# Reading the ClpS interface: an antibody study guide

The target is ClpS, a Clp protease adaptor protein from a Chlorobiota bacterium: MFLMHSTEQAPDILEIYEIETVDSQNANGNGNVILFNDDYHTFDDVIVQILKATHCSIQKAEQYTWEVHNNGKSNVFQGSIVDCLFVSAVLEEIDLKTHIEY

The binder is an antibody Fv, with this starting heavy chain and light chain: VH: EVQLVESGGGVVQPGGSLRLSCAASGFISDKDTMHWVRQAPGKGLEWVSVIRVRFDSKYYADSVKGRFSISRDDSKNSLYLQMNSLRTEDTALYYCAKGGINILLSSKGYSYEMDVWGQGTTVTVSS VL: QSVLTQPPSASGTPGQRVTISCSGSSSKVRIDSANWYQQLPGTAPKLLIYSTNKRPSGVPDRFSGSKSGTSASLAISGLQSEDEADYYCAANIGIFTLVFGGGTKLTVL

The two are predicted to dock like this:
Amino acid sequence: MFLMHSTEQAPDILEIYEIETVDSQNANGNGNVILFNDDYHTFDDVIVQILKATHCSIQKAEQYTWEVHNNGKSNVFQGSIVDCLFVSAVLEEIDLKTHIEY
Amino acid sequence: EVQLVESGGGVVQPGGSLRLSCAASGFISDKDTMHWVRQAPGKGLEWVSVIRVRFDSKYYADSVKGRFSISRDDSKNSLYLQMNSLRTEDTALYYCAKGGINILLSSKGYSYEMDVWGQGTTVTVSS
Amino acid sequence: QSVLTQPPSASGTPGQRVTISCSGSSSKVRIDSANWYQQLPGTAPKLLIYSTNKRPSGVPDRFSGSKSGTSASLAISGLQSEDEADYYCAANIGIFTLVFGGGTKLTVL
Repeated sequence: MFLMHSTEQAPDILEIYEIETVDSQNANGNGNVILFNDDYHTFDDVIVQILKATHCSIQKAEQYTWEVHNNGKSNVFQGSIVDCLFVSAVLEEIDLKTHIEY
Repeated sequence: EVQLVESGGGVVQPGGSLRLSCAASGFISDKDTMHWVRQAPGKGLEWVSVIRVRFDSKYYADSVKGRFSISRDDSKNSLYLQMNSLRTEDTALYYCAKGGINILLSSKGYSYEMDVWGQGTTVTVSS
Repeated sequence: QSVLTQPPSASGTPGQRVTISCSGSSSKVRIDSANWYQQLPGTAPKLLIYSTNKRPSGVPDRFSGSKSGTSASLAISGLQSEDEADYYCAANIGIFTLVFGGGTKLTVL
């Protein structure tokens, strides 16, 4: 089951329209998906999942994975809050730890 | 057990090109990295380039960026180094090496374990 | 010019312990894991130590590696004449890029 991490899990129809309008007006959005280190995934597990979640280049996925390893975390995606929720959900399919900042 | 044999070295003039080959015998895993490392006469080892087998991602030392290109041919189990715009400082014995890098994310650092090396092929750039 | 600094030479007599250091040249270059390679005259390099302190099969236990702060070290105890060689540290300094130290020529007196 997909889990939403925001405090508004079932907004009314007006809030839904408002969210979609804001996202279309600000393509980059204010959301960031932060990926954290752990002690049971390999580098390649993380690289593959970042590619799947973000559709970034292999060079970027390798860079993000290095940053998670070296710095403990990496900002792997910036976009609308709706897109961040999707990216976080895909990353968490293999139990990676994420946080959405806005 | 993997064995590596380099070939294609020779004498070229500055500005010339040369293509090195490294034939691998034995299994190359998708967890492997393949490298070129060179050693100028009387000097130390210098890492030149790597290709990651799984992702075909390629990285280069600054001294060769834009001039050298690493590649693989899976059907021939071979690694290549295309060297263009050669300079006298590229004169060296060129080794092919195999390593690995697929470690846990949390491991304290990582480093290539280049545990298989060829005998090298000599490149001389002189006029 | 290497971002990894080694002494250019080291020496010892048979039976002694010799230590070879490897350190980053910048505060942002951290050696979290290092490999050591031995190069006997006229031969290809051989992996001697990996993951800072582990030995491949066939490497005698008188070779050991360690890390202290931003430096890695290779120690050779019970020095033998056959240990006369060049020794290189290597570390990844960024994403999938490797650097060798300048090398240390070990002479057994």

Residues are numbered sequentially along each chain shown. All structures and binding effects here are computed; none has been measured.

## The site on ClpS

The target offers three kinds of surface. F43 and W66 form an aromatic patch, with V46, V68 and H69 nearby. D44 and E62 supply negative charge, close to the nonpolar I47, V48, L51 and I58. The loop from N37 to T42 is mostly polar, with exposed backbone.

In the starting model, heavy-chain CDR-H2 covers the acidic side: R52 forms salt bridges with D44 and E62, R54 forms one with D44, S57 and Y59 hydrogen-bond to E62, and F55 packs among the nonpolar residues. Heavy-chain CDR-H3 covers the loop and the aromatic patch, with L105 packed against N37, F43, V46, V68 and H69. Light-chain I95 and F96 lie near E62 and W66.

Each design below is compared with the best so far, called the reference.

## The aromatic patch and the loop beside it

Is binding better after the heavy-chain substitution Y110F and the light-chain substitution N92V, or not?

Better, yes, by a plain predicted margin, and this design becomes the reference. Heavy-chain Y110 packs on F43, W66 and H69; F110 keeps the first two and gives up H69. Light-chain N92 has no lasting contact, whereas V92 packs on W66. A nonpolar valine probably suits W66 better than a polar asparagine, but the two substitutions are not separated.

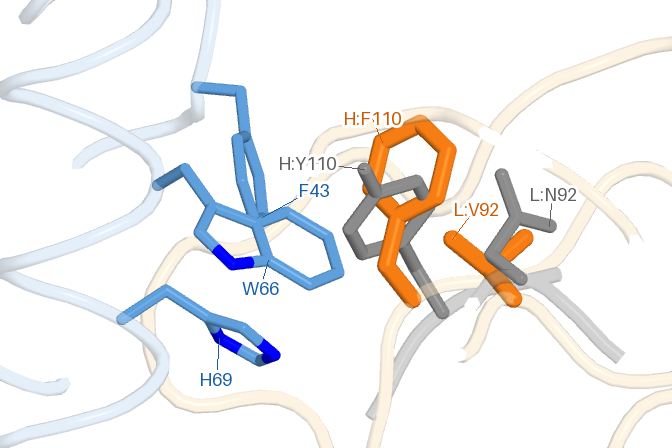
Heavy-chain Y110F and light-chain N92V near target F43, W66 and H69, with old side chains gray, new ones orange and target residues blue. Only one of the repeated predictions is pictured each time, with dashes for its possible hydrogen bonds; a bond that most other predictions lack is treated as absent in the text.

Explain how heavy-chain I101D, I103S and L104R, with light-chain D32N, change binding to the target.

Together they are predicted to boost it plainly, and the design becomes the new reference. Heavy-chain L104 only grazes Y40 to F43, while R104 hydrogen-bonds to the backbone of Y40, a polar contact that leucine's side chain cannot make. I103 pairs with F43 through the backbone; S103 packs on F43 instead. D101 brings a negative charge near the target's D44, which looks unhelpful in itself. Light-chain residue 32 stays at the margin, near N70 before and H69 after. Heavy-chain L105 gains V46 and loses H69. No single substitution can claim the gain.

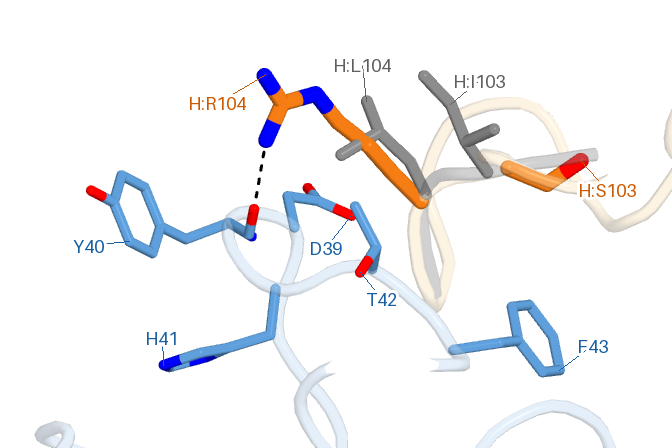
Heavy-chain L104R and I103S beside target D39, Y40, H41, T42 and F43.

Is the design with light-chain K28N and I95V worse at binding the target than the reference?

No, it is predicted to be equivalent, so the reference stays. Residue 28 has no lasting contact in either form. I95 packs on Q63 and W66, and V95 keeps only W66. Valine is smaller but still nonpolar, which may be enough beside W66.

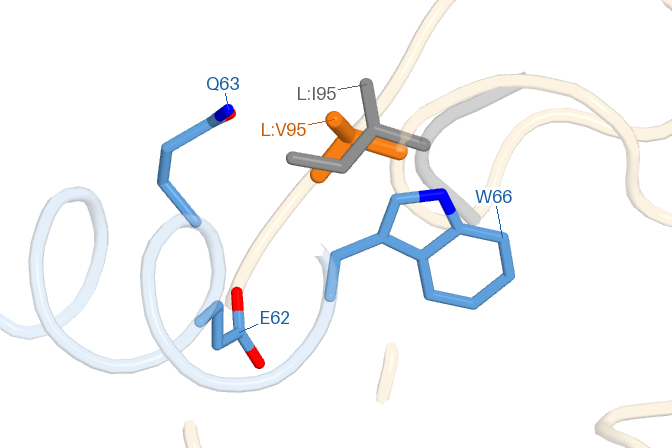
Light-chain I95V beside target E62, Q63 and W66.

What happens to binding with heavy-chain S103T and light-chain I93R?

It likely goes down, plainly, and the reference stays. T103 still packs on F43 and even adds a backbone pairing with it. Light-chain I93 brushes W66, and R93 does not. The losses lie mostly elsewhere: heavy-chain R104 loses its bond to the Y40 backbone, and S106 loses its bonds to D39 and the D38 backbone. Those missing polar contacts may explain the drop, though not which substitution causes it.

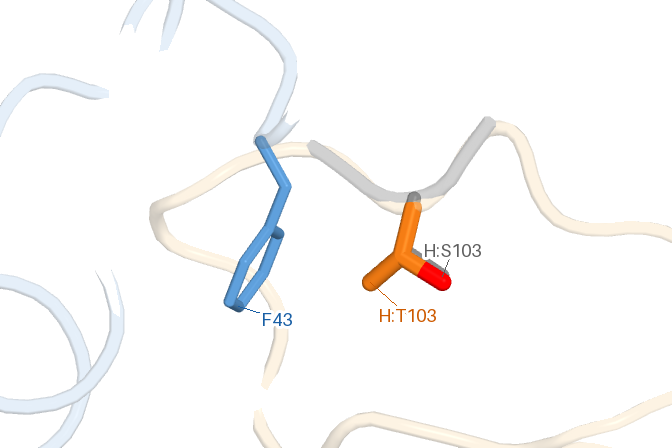
Heavy-chain S103T beside target F43.

If heavy-chain S57T and F110L were made, would you call the result a stronger or weaker binder?

Weaker, by a plain predicted margin, so neither is carried forward. T57 keeps the hydrogen bond to E62 and also packs on I58 and E62. L110 still packs on F43 and W66, but without an aromatic ring, which may matter against two aromatic residues. Light-chain N32 gains a hydrogen bond to H69, while F96 loses its packing on W66. The contacts alone do not settle the cause.

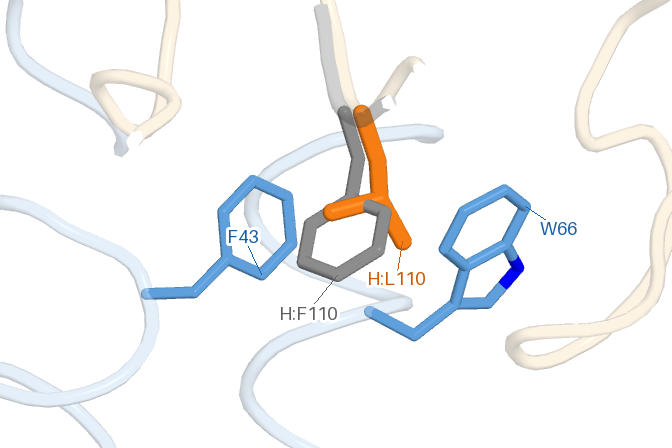
Heavy-chain F110L beside target F43 and W66.

## From the acidic side to the loop

Tell me plainly whether heavy-chain R54K, Y59R, S106Y and F110S together help or harm binding.

They harm it, by a large predicted margin, and the reference stays. K54 loses the salt bridge R54 makes with D44. Y59 packs on and hydrogen-bonds to E62; R59 replaces this with a salt bridge to E62 and a bond to the Q59 backbone. S106 bonds to D39 and the D38 backbone, whereas Y106 spreads over many residues, including N37, F43, V46 and V68. S110 merely grazes F43, where F110 packs on both F43 and W66. One likely cost is this swap of a nonpolar ring for a small polar group, which the extra contacts of Y106 do not offset.

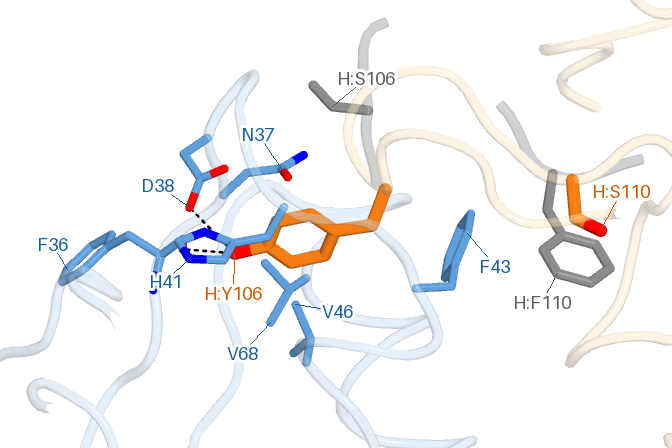
Heavy-chain S106Y and F110S near target F36, N37, D38, H41, F43, V46 and V68, with the old binder laid onto the new pose.

Is binding better after heavy-chain T33S and light-chain I95V, or not?

Better, yes, plainly so in the prediction, and this design becomes the reference. Heavy-chain residue 33 has no lasting contact before or after. Light-chain I95 packs on Q63 and W66, V95 on E62 and W66, and neighboring F96 gains packing on I47. The contacts only partly explain the gain: I95V was level with the reference when paired with K28N, so it cannot simply take the credit here.

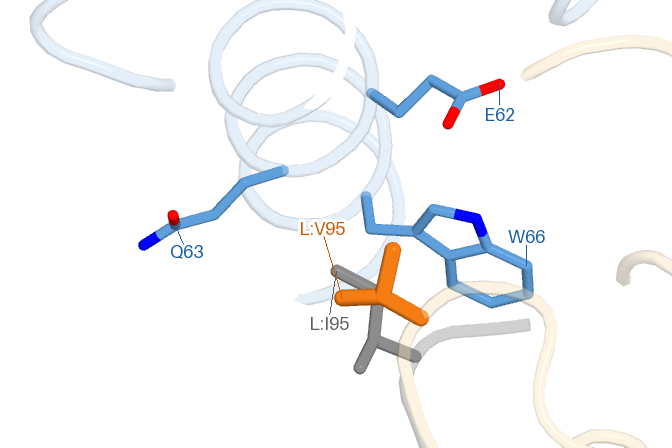
Light-chain I95V, in the design that also has heavy-chain T33S, beside target E62, Q63 and W66.

Explain how heavy-chain G99A and E113Y change binding to the target.

They are predicted to erode it plainly, and the reference stays. Neither position has a lasting target contact, in the old form or the new. The only loss is heavy-chain F55's packing on L51, so the contacts leave most of this result unexplained.

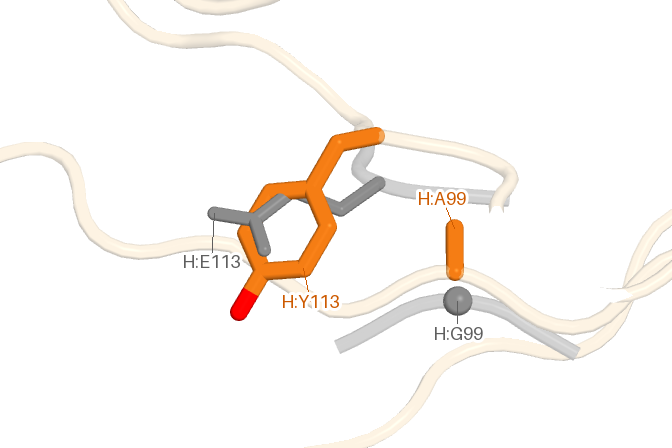
Heavy-chain G99A and E113Y, with no target residue close enough to be drawn.

Is the design with heavy-chain F55Y, S103Y, R104S and S106R worse at binding the target than the reference?

Yes, it is predicted to be far worse, and the reference stays. Y55 keeps V48, L51 and I58 but loses D44 and I47. S103 packs on F43 and pairs with its backbone; Y103 only skims H41 to F43. S104 packs on D39, giving up R104's contacts with Y40. R106 keeps the backbone pairing with D38 but loses the side-chain hydrogen bonds S106 makes to D38 and D39. Light-chain N32 gains packing on H69. Large side chains at 103 and 106 may simply be too bulky where serines fit, though four substitutions are mixed here.

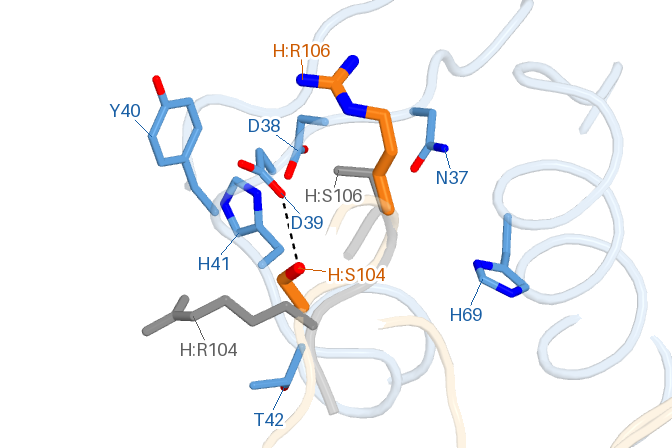
Heavy-chain S106R and R104S near target N37, D38, D39, Y40, H41, T42 and H69.

What happens to binding with light-chain R30G and I93E?

It likely stays put, so the reference does too. R30 lies loosely near N70, and G30 touches nothing. Residue 93 has no lasting contact in either form. Heavy-chain S106 loses a bond to the D38 backbone, without a visible penalty. Both substitutions probably lie too far from the main contacts to matter much.

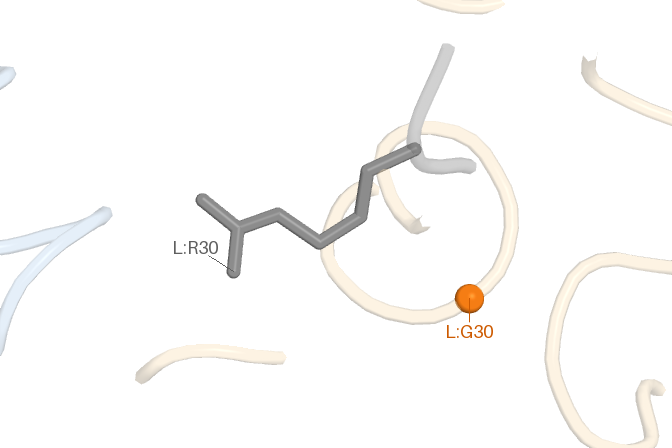
Light-chain R30G, with the old binder laid onto the new pose and no target residue close enough to be drawn.

## CDR-H2 and the reach of CDR-H3

If heavy-chain V53L and G100S were made, would you call the result a stronger or weaker binder?

Neither; it is predicted to be comparable, and the reference stays. Neither position has a lasting target contact before or after, which fits the lack of change.

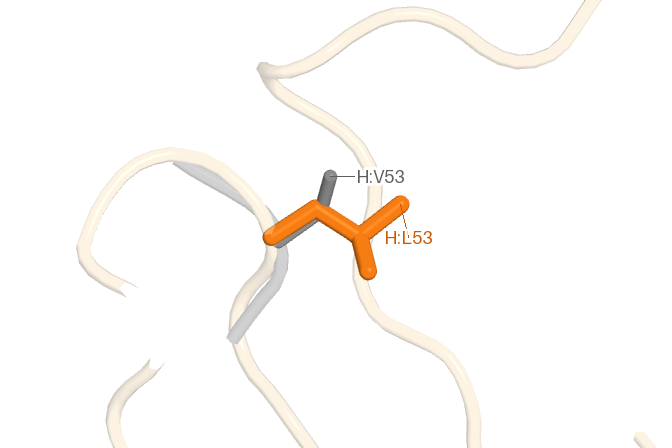
Heavy-chain V53L, with no target residue close enough to be drawn.

Tell me plainly whether heavy-chain R54Y and G109H help or harm binding.

They harm it, by a large predicted margin, and the reference stays. Residue 54 sits loosely near D44 and V48 as arginine or tyrosine, and residue 109 sits loosely near H69 as glycine or histidine. Heavy-chain L105 gains packing on H69, while light-chain F96 loses I47. Tyrosine lacks the positive charge that arginine holds near acidic D44, a possible cost, but these contacts do not account for so large a fall.

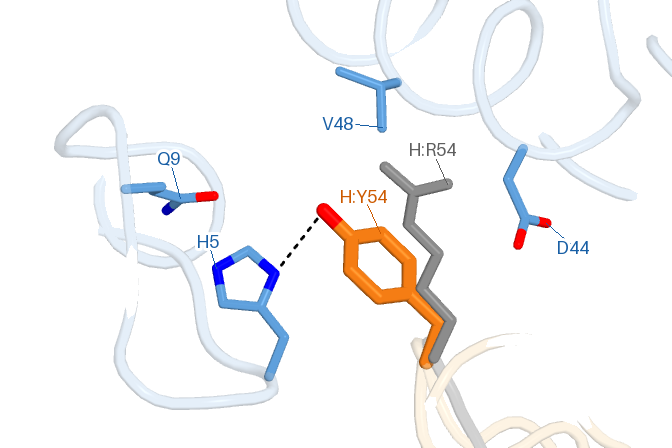
Heavy-chain R54Y near target H5, Q9, D44 and V48, with the old binder laid onto the new pose.

Is binding better after heavy-chain R52K, Y59F, L105Y and F110N, or not?

Not better; it is predicted to be far worse, and the reference stays. In the reference, R52 bridges D44 and E62, Y59 bonds to and packs on E62, L105 fills the space between N37, F43, V46 and V68, and F110 packs on F43 and W66. The model cannot place the new design reliably, so its contacts cannot be read. A polar asparagine in place of F110's nonpolar ring is one plausible cost, but the blame cannot be divided.

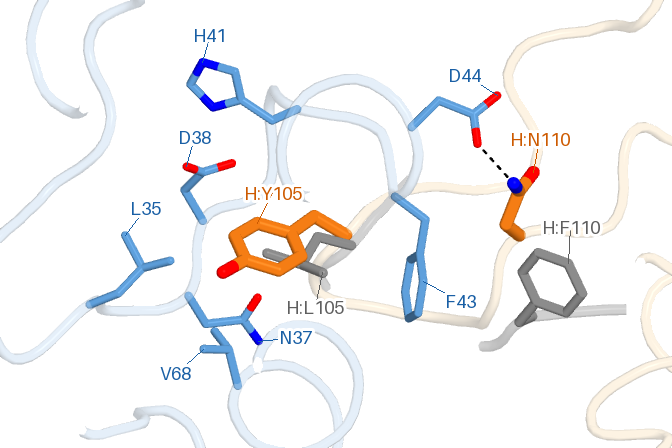
Heavy-chain L105Y and F110N near target L35, N37, D38, H41, F43, D44 and V68.

Explain how heavy-chain R104L and F110Y change binding to the target.

They are predicted to leave it about as it is, and the reference stays. R104 packs on Y40 and bonds to its backbone; L104 packs on T42 instead. Y110 packs on F43 and W66 just as F110 does, presumably because the aromatic ring is kept.

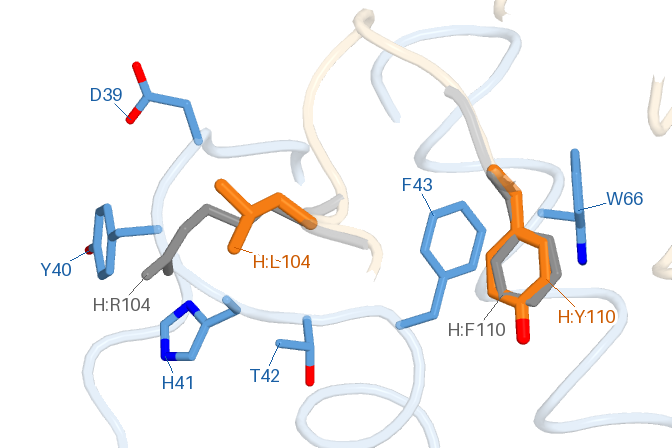
Heavy-chain R104L and F110Y near target D39, Y40, H41, T42, F43 and W66.

Is the design with heavy-chain R54F and S106D worse at binding the target than the reference?

Yes, plainly worse by prediction, and the reference stays. F54 packs on V48 but no longer reaches D44. D106 keeps the backbone pairing with D38 and packing on D39, and gains a backbone bond to H69, but loses the side-chain hydrogen bonds S106 makes to D38 and D39. A negative aspartate beside two target aspartates should be repelled, a likely part of the loss.

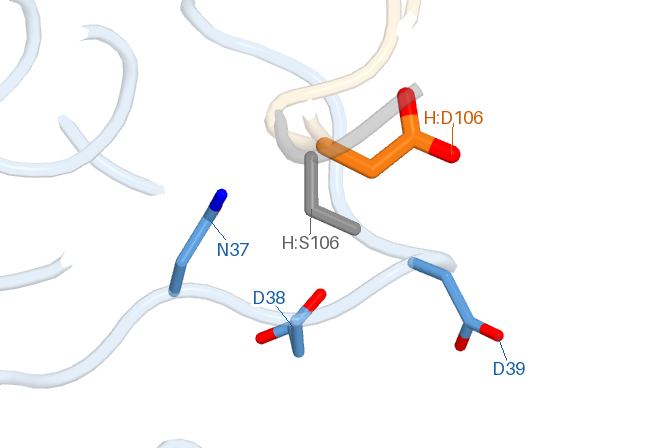
Heavy-chain S106D near target N37, D38 and D39, with the old binder laid onto the new pose.

## The whole interface

The best design overall is the one that introduced heavy-chain T33S and light-chain I95V, on top of the two earlier gains. It is predicted to bind far better than the start: VH: EVQLVESGGGVVQPGGSLRLSCAASGFISDKDSMHWVRQAPGKGLEWVSVIRVRFDSKYYADSVKGRFSISRDDSKNSLYLQMNSLRTEDTALYYCAKGGDNSRLSSKGFSYEMDVWGQGTTVTVSS VL: QSVLTQPPSASGTPGQRVTISCSGSSSKVRINSANWYQQLPGTAPKLLIYSTNKRPSGVPDRFSGSKSGTSASLAISGLQSEDEADYYCAAVIGVFTLVFGGGTKLTVL

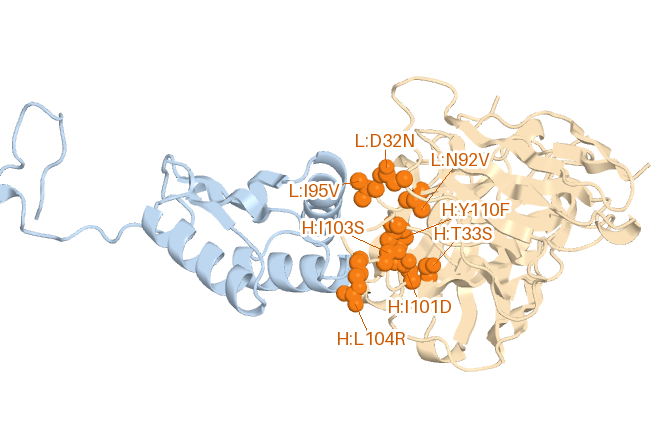
The whole final complex, with the target pale blue, the binder pale orange and the side chains that differ from the start shown as orange spheres.

## What this target wants from a binder

The predictions favor matching each surface in kind. Against F43 and W66, heavy-chain position 110 wants an aromatic ring: phenylalanine and tyrosine both serve, while designs with leucine, serine or asparagine all fall. Light-chain positions 92 and 95 accept small nonpolar side chains beside W66. Heavy-chain L105 fills the nonpolar space around F43, V46 and V68, and its one replacement, tyrosine, came in a failing group.

Against D44 and E62, the predictions favor keeping heavy-chain R52 and R54, with S57 and Y59 bonded to E62 and F55 among the nonpolar residues. Every design that replaces R54 does worse, though always with other changes.

Along the N37 to T42 loop, heavy-chain positions 103 and 106 favor serine; every replacement tried there sits in a weaker design. Arginine at 104 makes a good polar contact but does not look essential.

Avoid bulk at 103 and 106, polar side chains at 110, and added negative charge beside D38 and D39. Treat these as leads, not rules: most substitutions were made in company, and some results, such as that of G99A with E113Y, have no clear explanation in the contacts.